How do you grip a protein surface where oily side chains lie among serines, glutamines and charged groups? A binder has to cover the former without stripping water from the latter and leaving them unpaired. That was the problem posed by a largely helical face of MshC, an MSHA biogenesis protein from Shewanellaceae.

The target had this sequence: MVLLGILAVTALPRFIGTSSFSAYSVRSEFISALRQLQQQALSNTDQCYRMNVTQAGYQAEVSASCDTTYQALNPLSLSTSRIEWPNGTQVQFASSGAESFVLNFDRQGITQACNGRCINIIAGDSVGIDISAEGYIY

The starting point was a 92-residue minibinder: KVVVVIIIKAIIELIKQQIKLQIRQARVKKQSKEGKKMLKKAKKKSKRKTRRSRLLKKLPQQQKEELQELKEQQKKQKKELLILIIILIILQ

Structure prediction before any mutation:
């Protein structure tokens, strides 16, 4: 009885609670970063904004000339230009399954990359981020 | 002997996750503050673009919901940590 209780408490939170918790916390932070970038695009229509996502993490970027030269958008992070995915987390573009992709937001806050389920976040469980045709991120 | 080592490793992992969660809360809070500043500036400039103003109005509430989600996850993790500490005390 005592040994079974100890094993359940030590094993169960590691596999169920921590992994699920990490997926939801990653979604909360990433969706907040996406919404902030969208707000930048709505506020500063003279510049182009994108979210650059890789297997290592994500980075908000800005281009004053709207060409291929993008610079890191530091105001979205505390101290770094890139935010890393936690260990065991896989972030994919929903339509292709790609782990490296870019989301551009136009001056009306709309991305042409997706309509509906846009991003899947996979860890101990799977959560998603949807982007509507009107630009709502949820 | 071996059980104590397993429990200590679990406590260390939970402490690591608490630190990561606090960093995430700080980022979301900063993003929310900067978002509110930009919303005020956008409202002054963009009185004629009514279709996109709905998107701008919804952002502060959405950011508040995400911060509350992170705080709730932090509370759950603290409860798990407390349970592990109690079990360690019982084993001694």
């Amino acid at each position: 009885m005592v040994l079974l209780g100890i094993l359940a408490v030590t094993a169960l939170p590691r596999f169920i609670g921590t992994s699920s918790f990490s997926a939801y916390s990653v979604r909360s932070e990433f969706i907040s970063a996406l919404r902030q970038l969208q707000q930048q695009a709505l506020s500063n229509t003279d510049q182009c904004y994108r979210m650059n996502v890789t297997q290592a993490g994500y980075q908000a970027e800005v281009s004053a000339s709207c060409d291929t030269t993008y610079q890191a958008l530091n105001p979205l992070s505390l101290s770094t230009s890139r935010i890393e995915w936690p260990n065991g987390t896989q972030v994919q573009f929903a339509s292709s399954g790609a782990e490296s992709f870019v989301l551009n937001f136009d001056r009306q806050g709309i991305t042409q990359a997706c309509n509906g389920r846009c991003i899947n976040i996979i860890a101990g469980d799977s959560v998603g981020i949807d982007i509507s045709a009107e630009g709502y991120i949820y | 002997k071996v059980v104590v080592v397993i429990i200590i490793k679990a406590i260390i992992e939970l402490i690591k996750q608490q630190i990561k969660l606090q960093i995430r809360q700080a980022r979301v809070k900063k993003q929310s503050k900067e978002g509110k500043k930009m919303l005020k500036k956008a409202k002054k400039k963009s009185k004629r673009k009514t279709r996109r103003s709905r998107l701008l109005k919804k952002l502060p509430q959405q950011q508040k919901e995400e911060l509350q989600e992170l705080k709730e996850q932090q509370k759950k993790q603290k409860k798990e940590l407390l349970i592990l500490i109690i079990i360690l005390i019982i084993l001694q």

Two binder helices met the target, and a script tried replacements in them, each time on the best design so far, which I'll call the working design. Every structure and every change in binding was a prediction, and none was measured.

We begin in the first helix. Under L21Q, predicted binding to the target was about the same. The leucine had only grazed the target's S25, and the glutamine variant could not be placed with confidence, so its contacts offered no explanation. The starting design stayed in place.

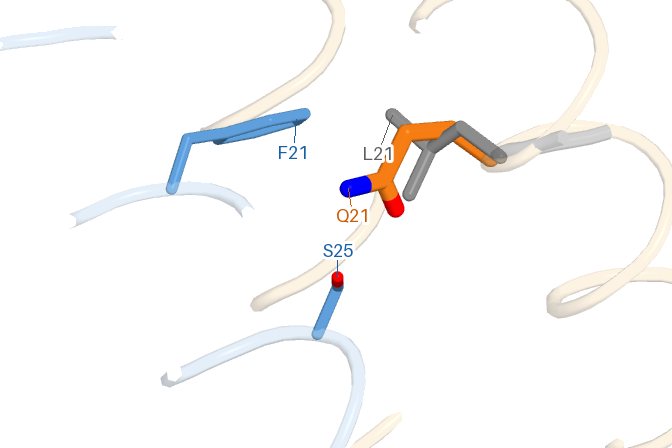
L21Q laid onto the earlier design's pose, with the old side chain in gray, the new one in orange and target residues F21 and S25 in blue. Here and below, any dashes link polar atoms that lie close in one sampled model; a bond that most other predictions lack is treated as absent in the text.

For the variant combining K20R, R27Q and I87L, predicted affinity rose. In the first helix, K20 had lacked a steady partner, whereas R20 formed a salt bridge with the target's E29 and a hydrogen bond to its E84 backbone. Position 27 gave up its own bridge to E29 and moved its packing from target L78 and I83 to L76. Position 87, in the second helix, only brushed the target before and after.

The pose shifted, and perhaps position 20 was a better place from which to answer the charge of E29, but no single replacement could be given the credit. All three entered the working design.

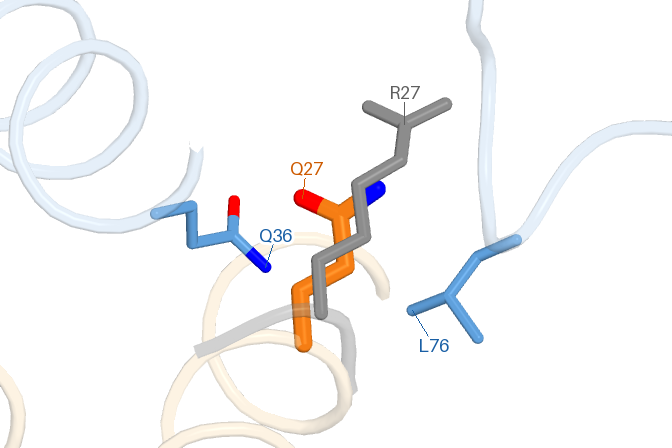
R27Q with target residues Q36 and L76, the old binder laid onto the new pose.

With E80D, in the second helix, the binder was predicted to hold the target about as firmly. Both acids lay against the target's F15, and the shorter aspartate added a salt bridge to its R14. An exposed ion pair often gains little over the water it displaces, which may have been true here. E80 stayed.

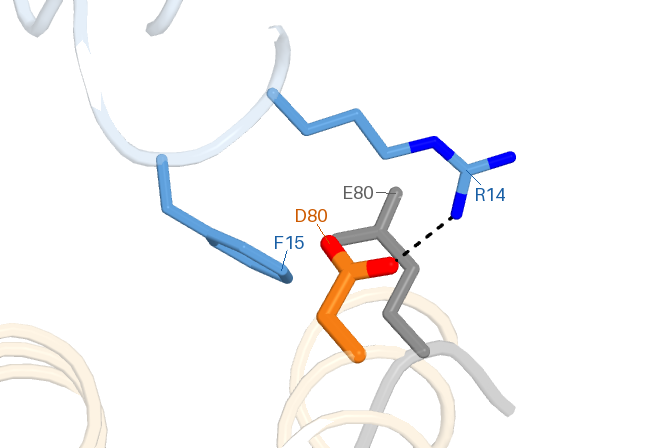
E80D beside the target's R14 and F15.

Under K76R, a turn earlier in that helix, computed binding was essentially unaffected. The lysine had rested on the target's F21, while the arginine found no lasting partner, and elsewhere binder L55 picked up target Q38. The lysine's contact seemed dispensable, though the replacement was not kept.

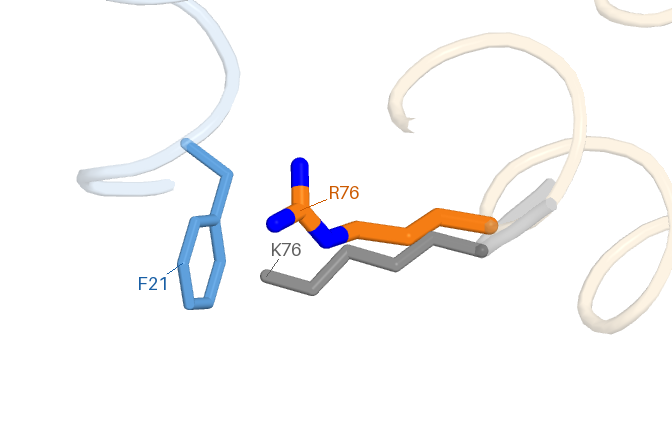
K76R, shown with the target's F21.

For the Q62M variant, modelled affinity stayed level with the working design. This second-helix glutamine had both packed against the target's R35 and hydrogen-bonded to it. Methionine, similar in size but without the amide, kept only the packing, which suggested that the hydrogen bond added little on balance. Q62 remained.

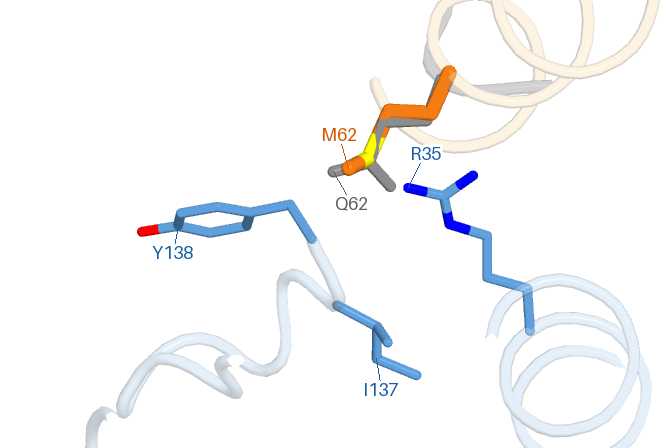
Q62M with target residues R35, I137 and Y138.

With L59E, the binder was predicted to hold the target far less firmly. The leucine, in the second helix, had lain against the target's R35 and Q39, and the variant gave no trustworthy pose. You might expect a glutamate to welcome a nearby arginine. But arginine and glutamine have hydrocarbon stems, and the leucine had probably been covering those, in a spot too sheltered for a charge. L59 was retained.

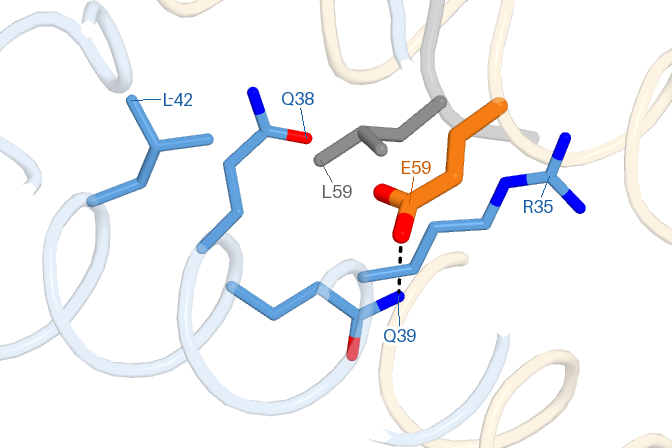
L59E with the target's R35, Q38, Q39 and L42.

Under K58D, right next door, predicted binding was little changed. The lysine had leaned on the target's Y136, and aspartate kept that contact while adding a hydrogen bond to the tyrosine. Since even a reversal of charge was tolerated, the sign of the charge apparently mattered little here. The working design kept K58.

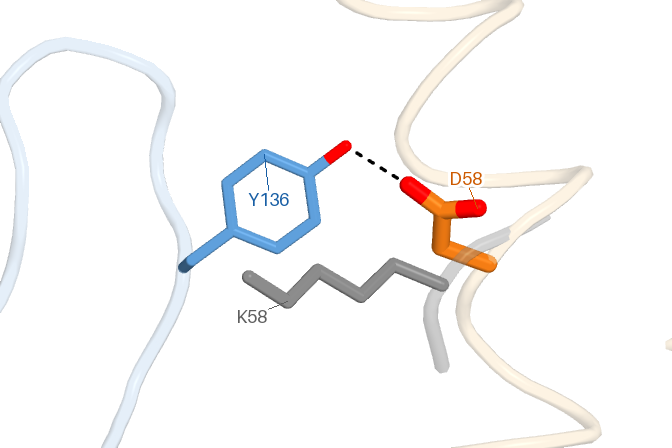
K58D next to the target's Y136.

For the L56M variant, computed affinity rose. Both side chains reached from the second helix to the target's L42, but the pose shifted. Binder R52 gained a hydrogen bond to the backbone of target R107 and packing against Q108, and binder L55 reached target Q38, while some contacts elsewhere lapsed. The longer, more flexible methionine may have let this stretch of helix settle more comfortably. It was carried forward.

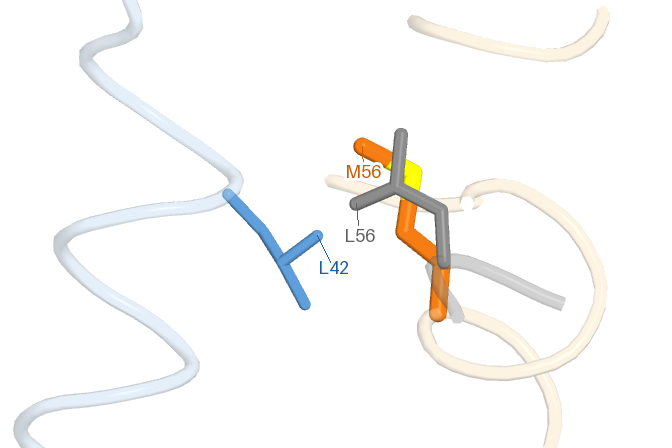
L56M alongside the target's L42.

With L55H, the modelled binder held the target far less firmly. This second-helix leucine had nestled among the target's Q38, L42, G109, G135 and Y136, and with histidine no reliable pose emerged. Glycines let a side chain come very close to the backbone, and a flat, polar ring was probably the wrong shape and chemistry for such a snug hollow. The replacement was dropped.

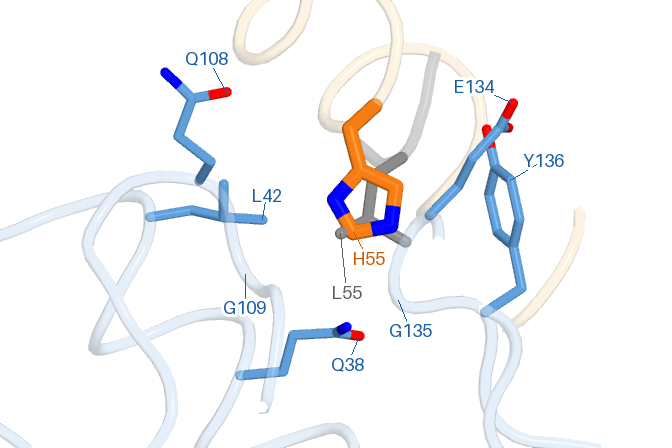
L55H with target residues including Q38, L42, G109, G135 and Y136.

Under K58E, E66D and E80M together, all in the second helix, predicted binding was about the same. E58 added a hydrogen bond to the target's Y136, as aspartate had. D66 lost a hydrogen bond to target S32 but formed a salt bridge with R35, and M80 exchanged a bridge to target R14 for packing against F15 and F21. In the shifted pose, binder L55 lost touch with target Q38 and L42. Gains and losses may have cancelled, and none of the three was adopted.

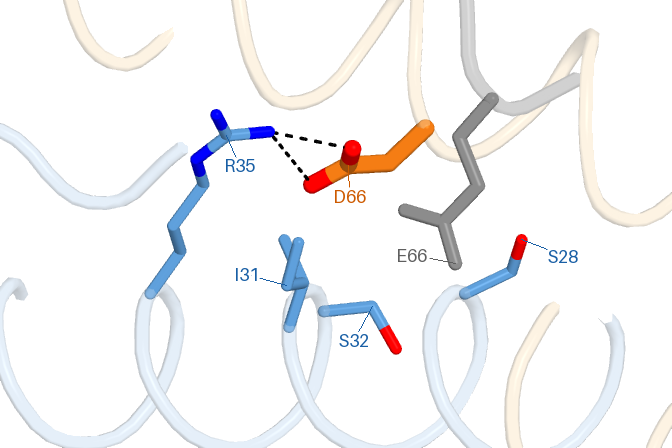
E66D with the target's S28, I31, S32 and R35.

For the Q31D variant, back in the first helix, predicted affinity rose. Glutamine had simply rested against the target's Q36, whereas aspartate hydrogen-bonded to it, and the bond from the binder's backbone to target Q39 survived. A short carboxylate is a good acceptor for an amide, which may explain the gain. So may the accompanying shift in pose, which brought binder L21, I23 and R24 against target E29, L76 and S32, respectively. D31 joined the working design.

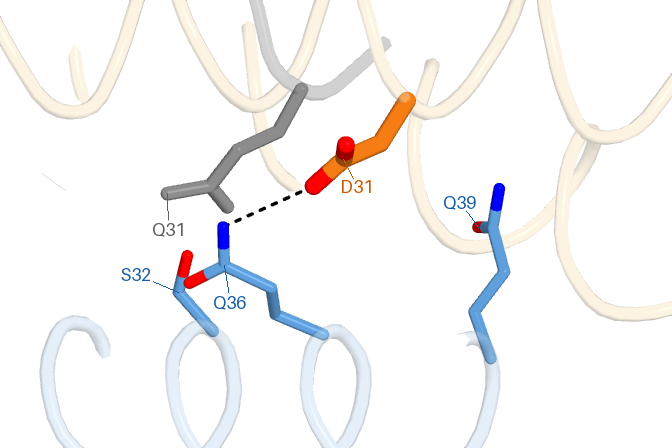
Q31D with target residues S32, Q36 and Q39.

With L70Q, the binder was expected to hold the target less firmly. This second-helix leucine had only skimmed the target's S28, E29 and S32, and glutamine skimmed just S32. Such light contacts hardly explained the loss, although binder L21 also came away from target E29, so the effect may have been indirect. L70 stayed.

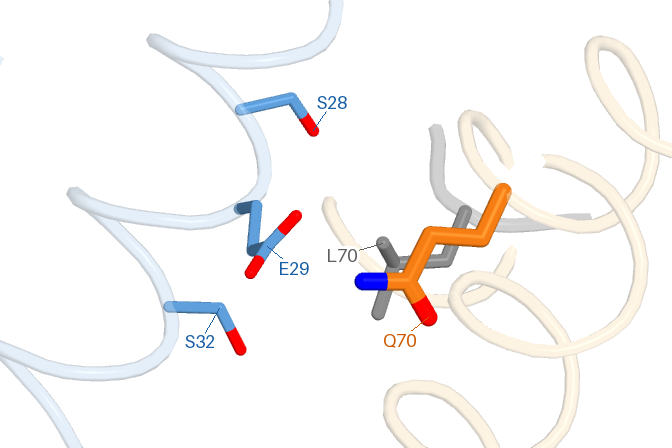
L70Q near the target's S28, E29 and S32.

Under the second-helix combination of L55A, Q73H and E80I, computed binding was far worse. Beforehand, L55 had filled its hollow, Q73 had lain against target S25, and E80 had only just reached target S20. Afterwards the pose was too uncertain to read. Alanine would leave much of the hollow empty, and the histidine result made it the natural suspect, but the other replacements could have contributed. All were discarded.

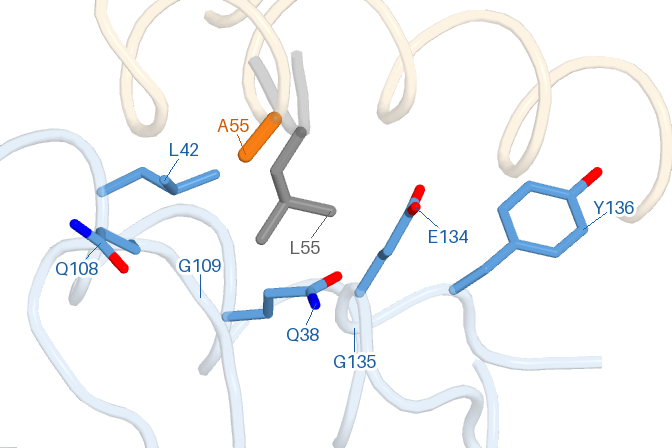
L55A with target residues including Q38, L42, G109, G135 and Y136.

For the E80L variant, predicted affinity fell. Leucine found the target's L12 in place of the glutamate's faint contact with S20, but the pose shifted. Binder L21 lost target E29, and binder R24 lost both its packing against target S32 and its hydrogen bond to Y58. The new hydrophobic contact may have come at the expense of a better seat for the first helix. The glutamate was kept.

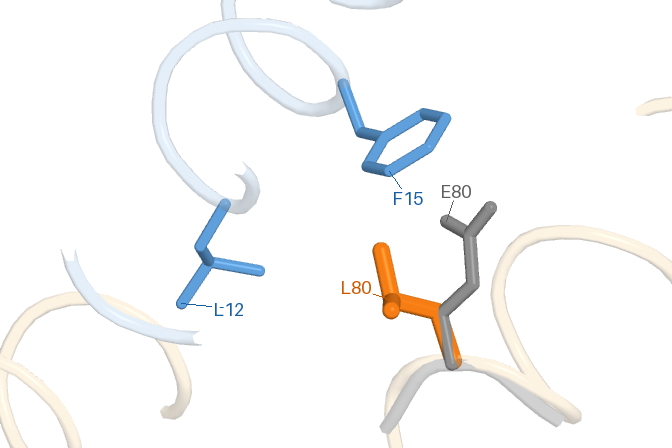
E80L with target residues L12 and F15, the old binder laid onto the new pose.

With Q73L, in the second helix, the binder was predicted to hold the target more firmly. Glutamine and leucine both sat against the target's S25, so the contacts alone did not account for the gain. Leucine favors helices and is easier to take out of water than an amide, and either property might have helped. L73 became part of the working design.

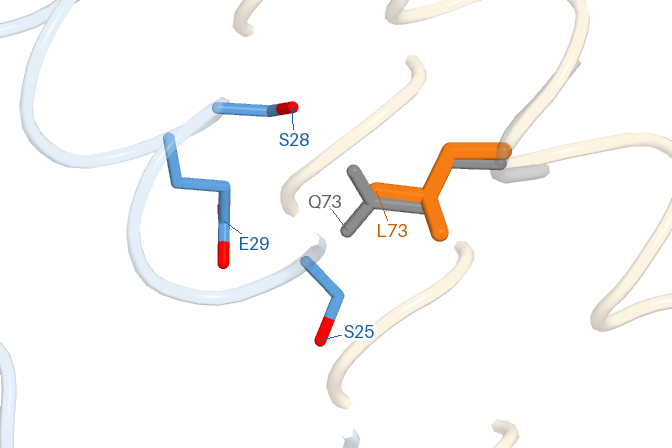
Q73L with the target's S25, S28 and E29.

Under R24H, modelled binding was worse. The arginine had stretched from the first helix across the target's E29 and S32, forming a salt bridge with E29 and a hydrogen bond to Y58. Histidine still packed there and hydrogen-bonded to S32, but made neither of the arginine's polar links. Being shorter and mostly neutral, it probably lacked the reach and charge for the job. R24 remained.

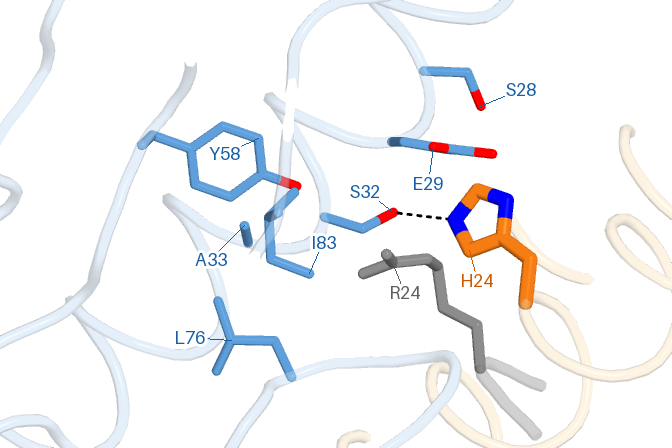
R24H with target residues including S28, E29, S32 and Y58.

For the L21I variant, computed affinity fell steeply. Leucine had by now settled against the target's E29, while isomeric isoleucine made no steady contact. Its first-helix neighbors suffered too, as Q17 lost target F21 and R20 lost target L78 and I83. Isoleucine branches right beside the backbone, which may have disturbed the seating of the helix. Glutamine has no such branch and had been tolerated, though in an earlier pose where this position was scarcely engaged. L21 was retained.

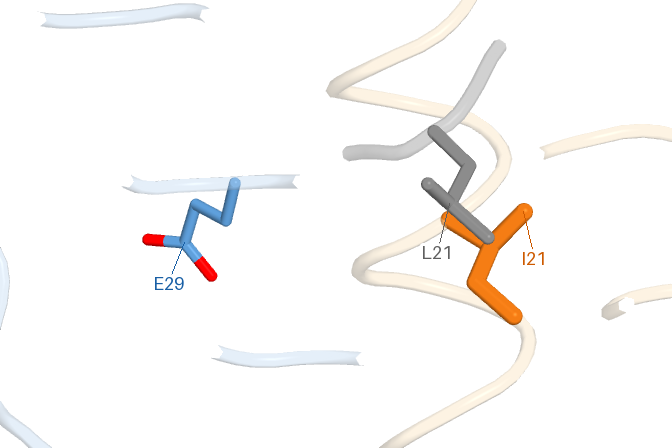
L21I, shown with the target's E29.

With A10K, early in the first helix, the modelled binder held the target about as firmly. Alanine had made glancing contact with the target's R14, and lysine reached out to hydrogen-bond to its S20 backbone. Tying down a flexible, well-hydrated side chain may have cost as much as the bond returned. A10 stayed.

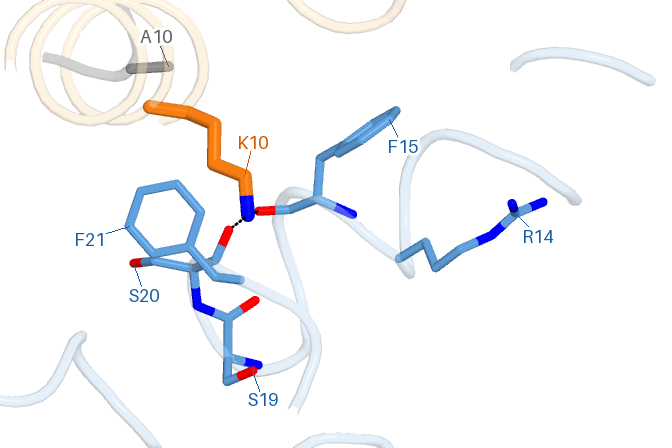
A10K with the target's R14, F15, S19, S20 and F21.

Under K16I, also in the first helix, predicted binding was worse. Neither residue kept up any contact with the target, so the interface gave no explanation. One possibility is that an exposed isoleucine suited the binder's own helix less well than lysine. The replacement was set aside.

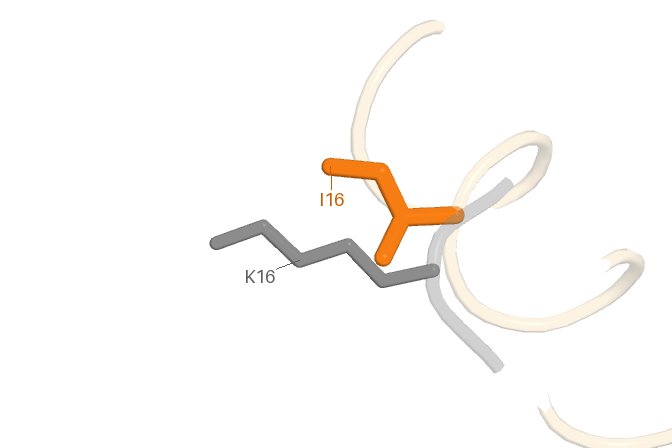
K16I, with no target residue close enough to be drawn.

The best design therefore carried K20R, R27Q, Q31D, L56M, Q73L and I87L. It was predicted to bind far better than the start, and its interface was modelled with confidence.

Its sequence was: KVVVVIIIKAIIELIKQQIRLQIRQAQVKKDSKEGKKMLKKAKKKSKRKTRRSRLMKKLPQQQKEELQELKELQKKQKKELLILIILLIILQ

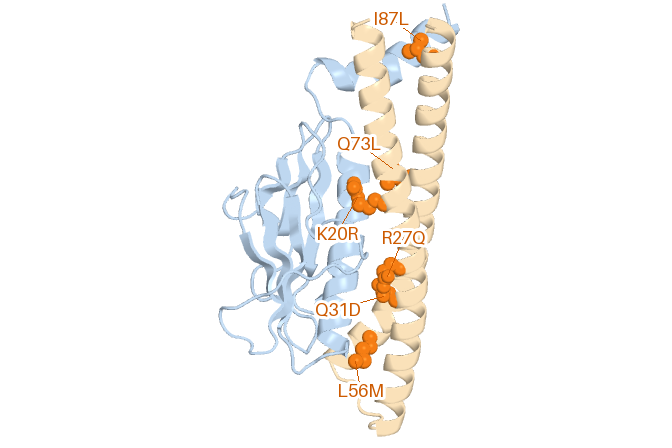
The final complex, with the target in pale blue, the binder in pale orange and the side chains that differ from the start as orange spheres.

So what did this target want? On the binder's second helix, the predictions favored a nonpolar cluster: leucine at 55 in the hollow lined by target Q38, L42, G109, G135 and Y136, methionine at 56 against target L42, and leucine at 59 across target R35 and Q39. They also preferred leucine to glutamine at 70 and 73, even opposite serines. On the first helix, they favored surrounding the target's E29 with leucine at 21 and arginines at 24 and 20, although R20 was only tested in company. A short acceptor, aspartate, suited position 31 opposite target Q36.

The single replacements most to avoid, by these predictions, were histidine at binder position 55, an acid at 59 and isoleucine at 21, with smaller penalties for histidine at 24, leucine at 80 and isoleucine at 16. Positions 10, 58, 62 and 76 tolerated what was tried, and extra polar bonds at 10, 58 and 80 brought no clear gain. Above all, the predictions favored keeping the key leucines seated and the target's E29 paired with arginine.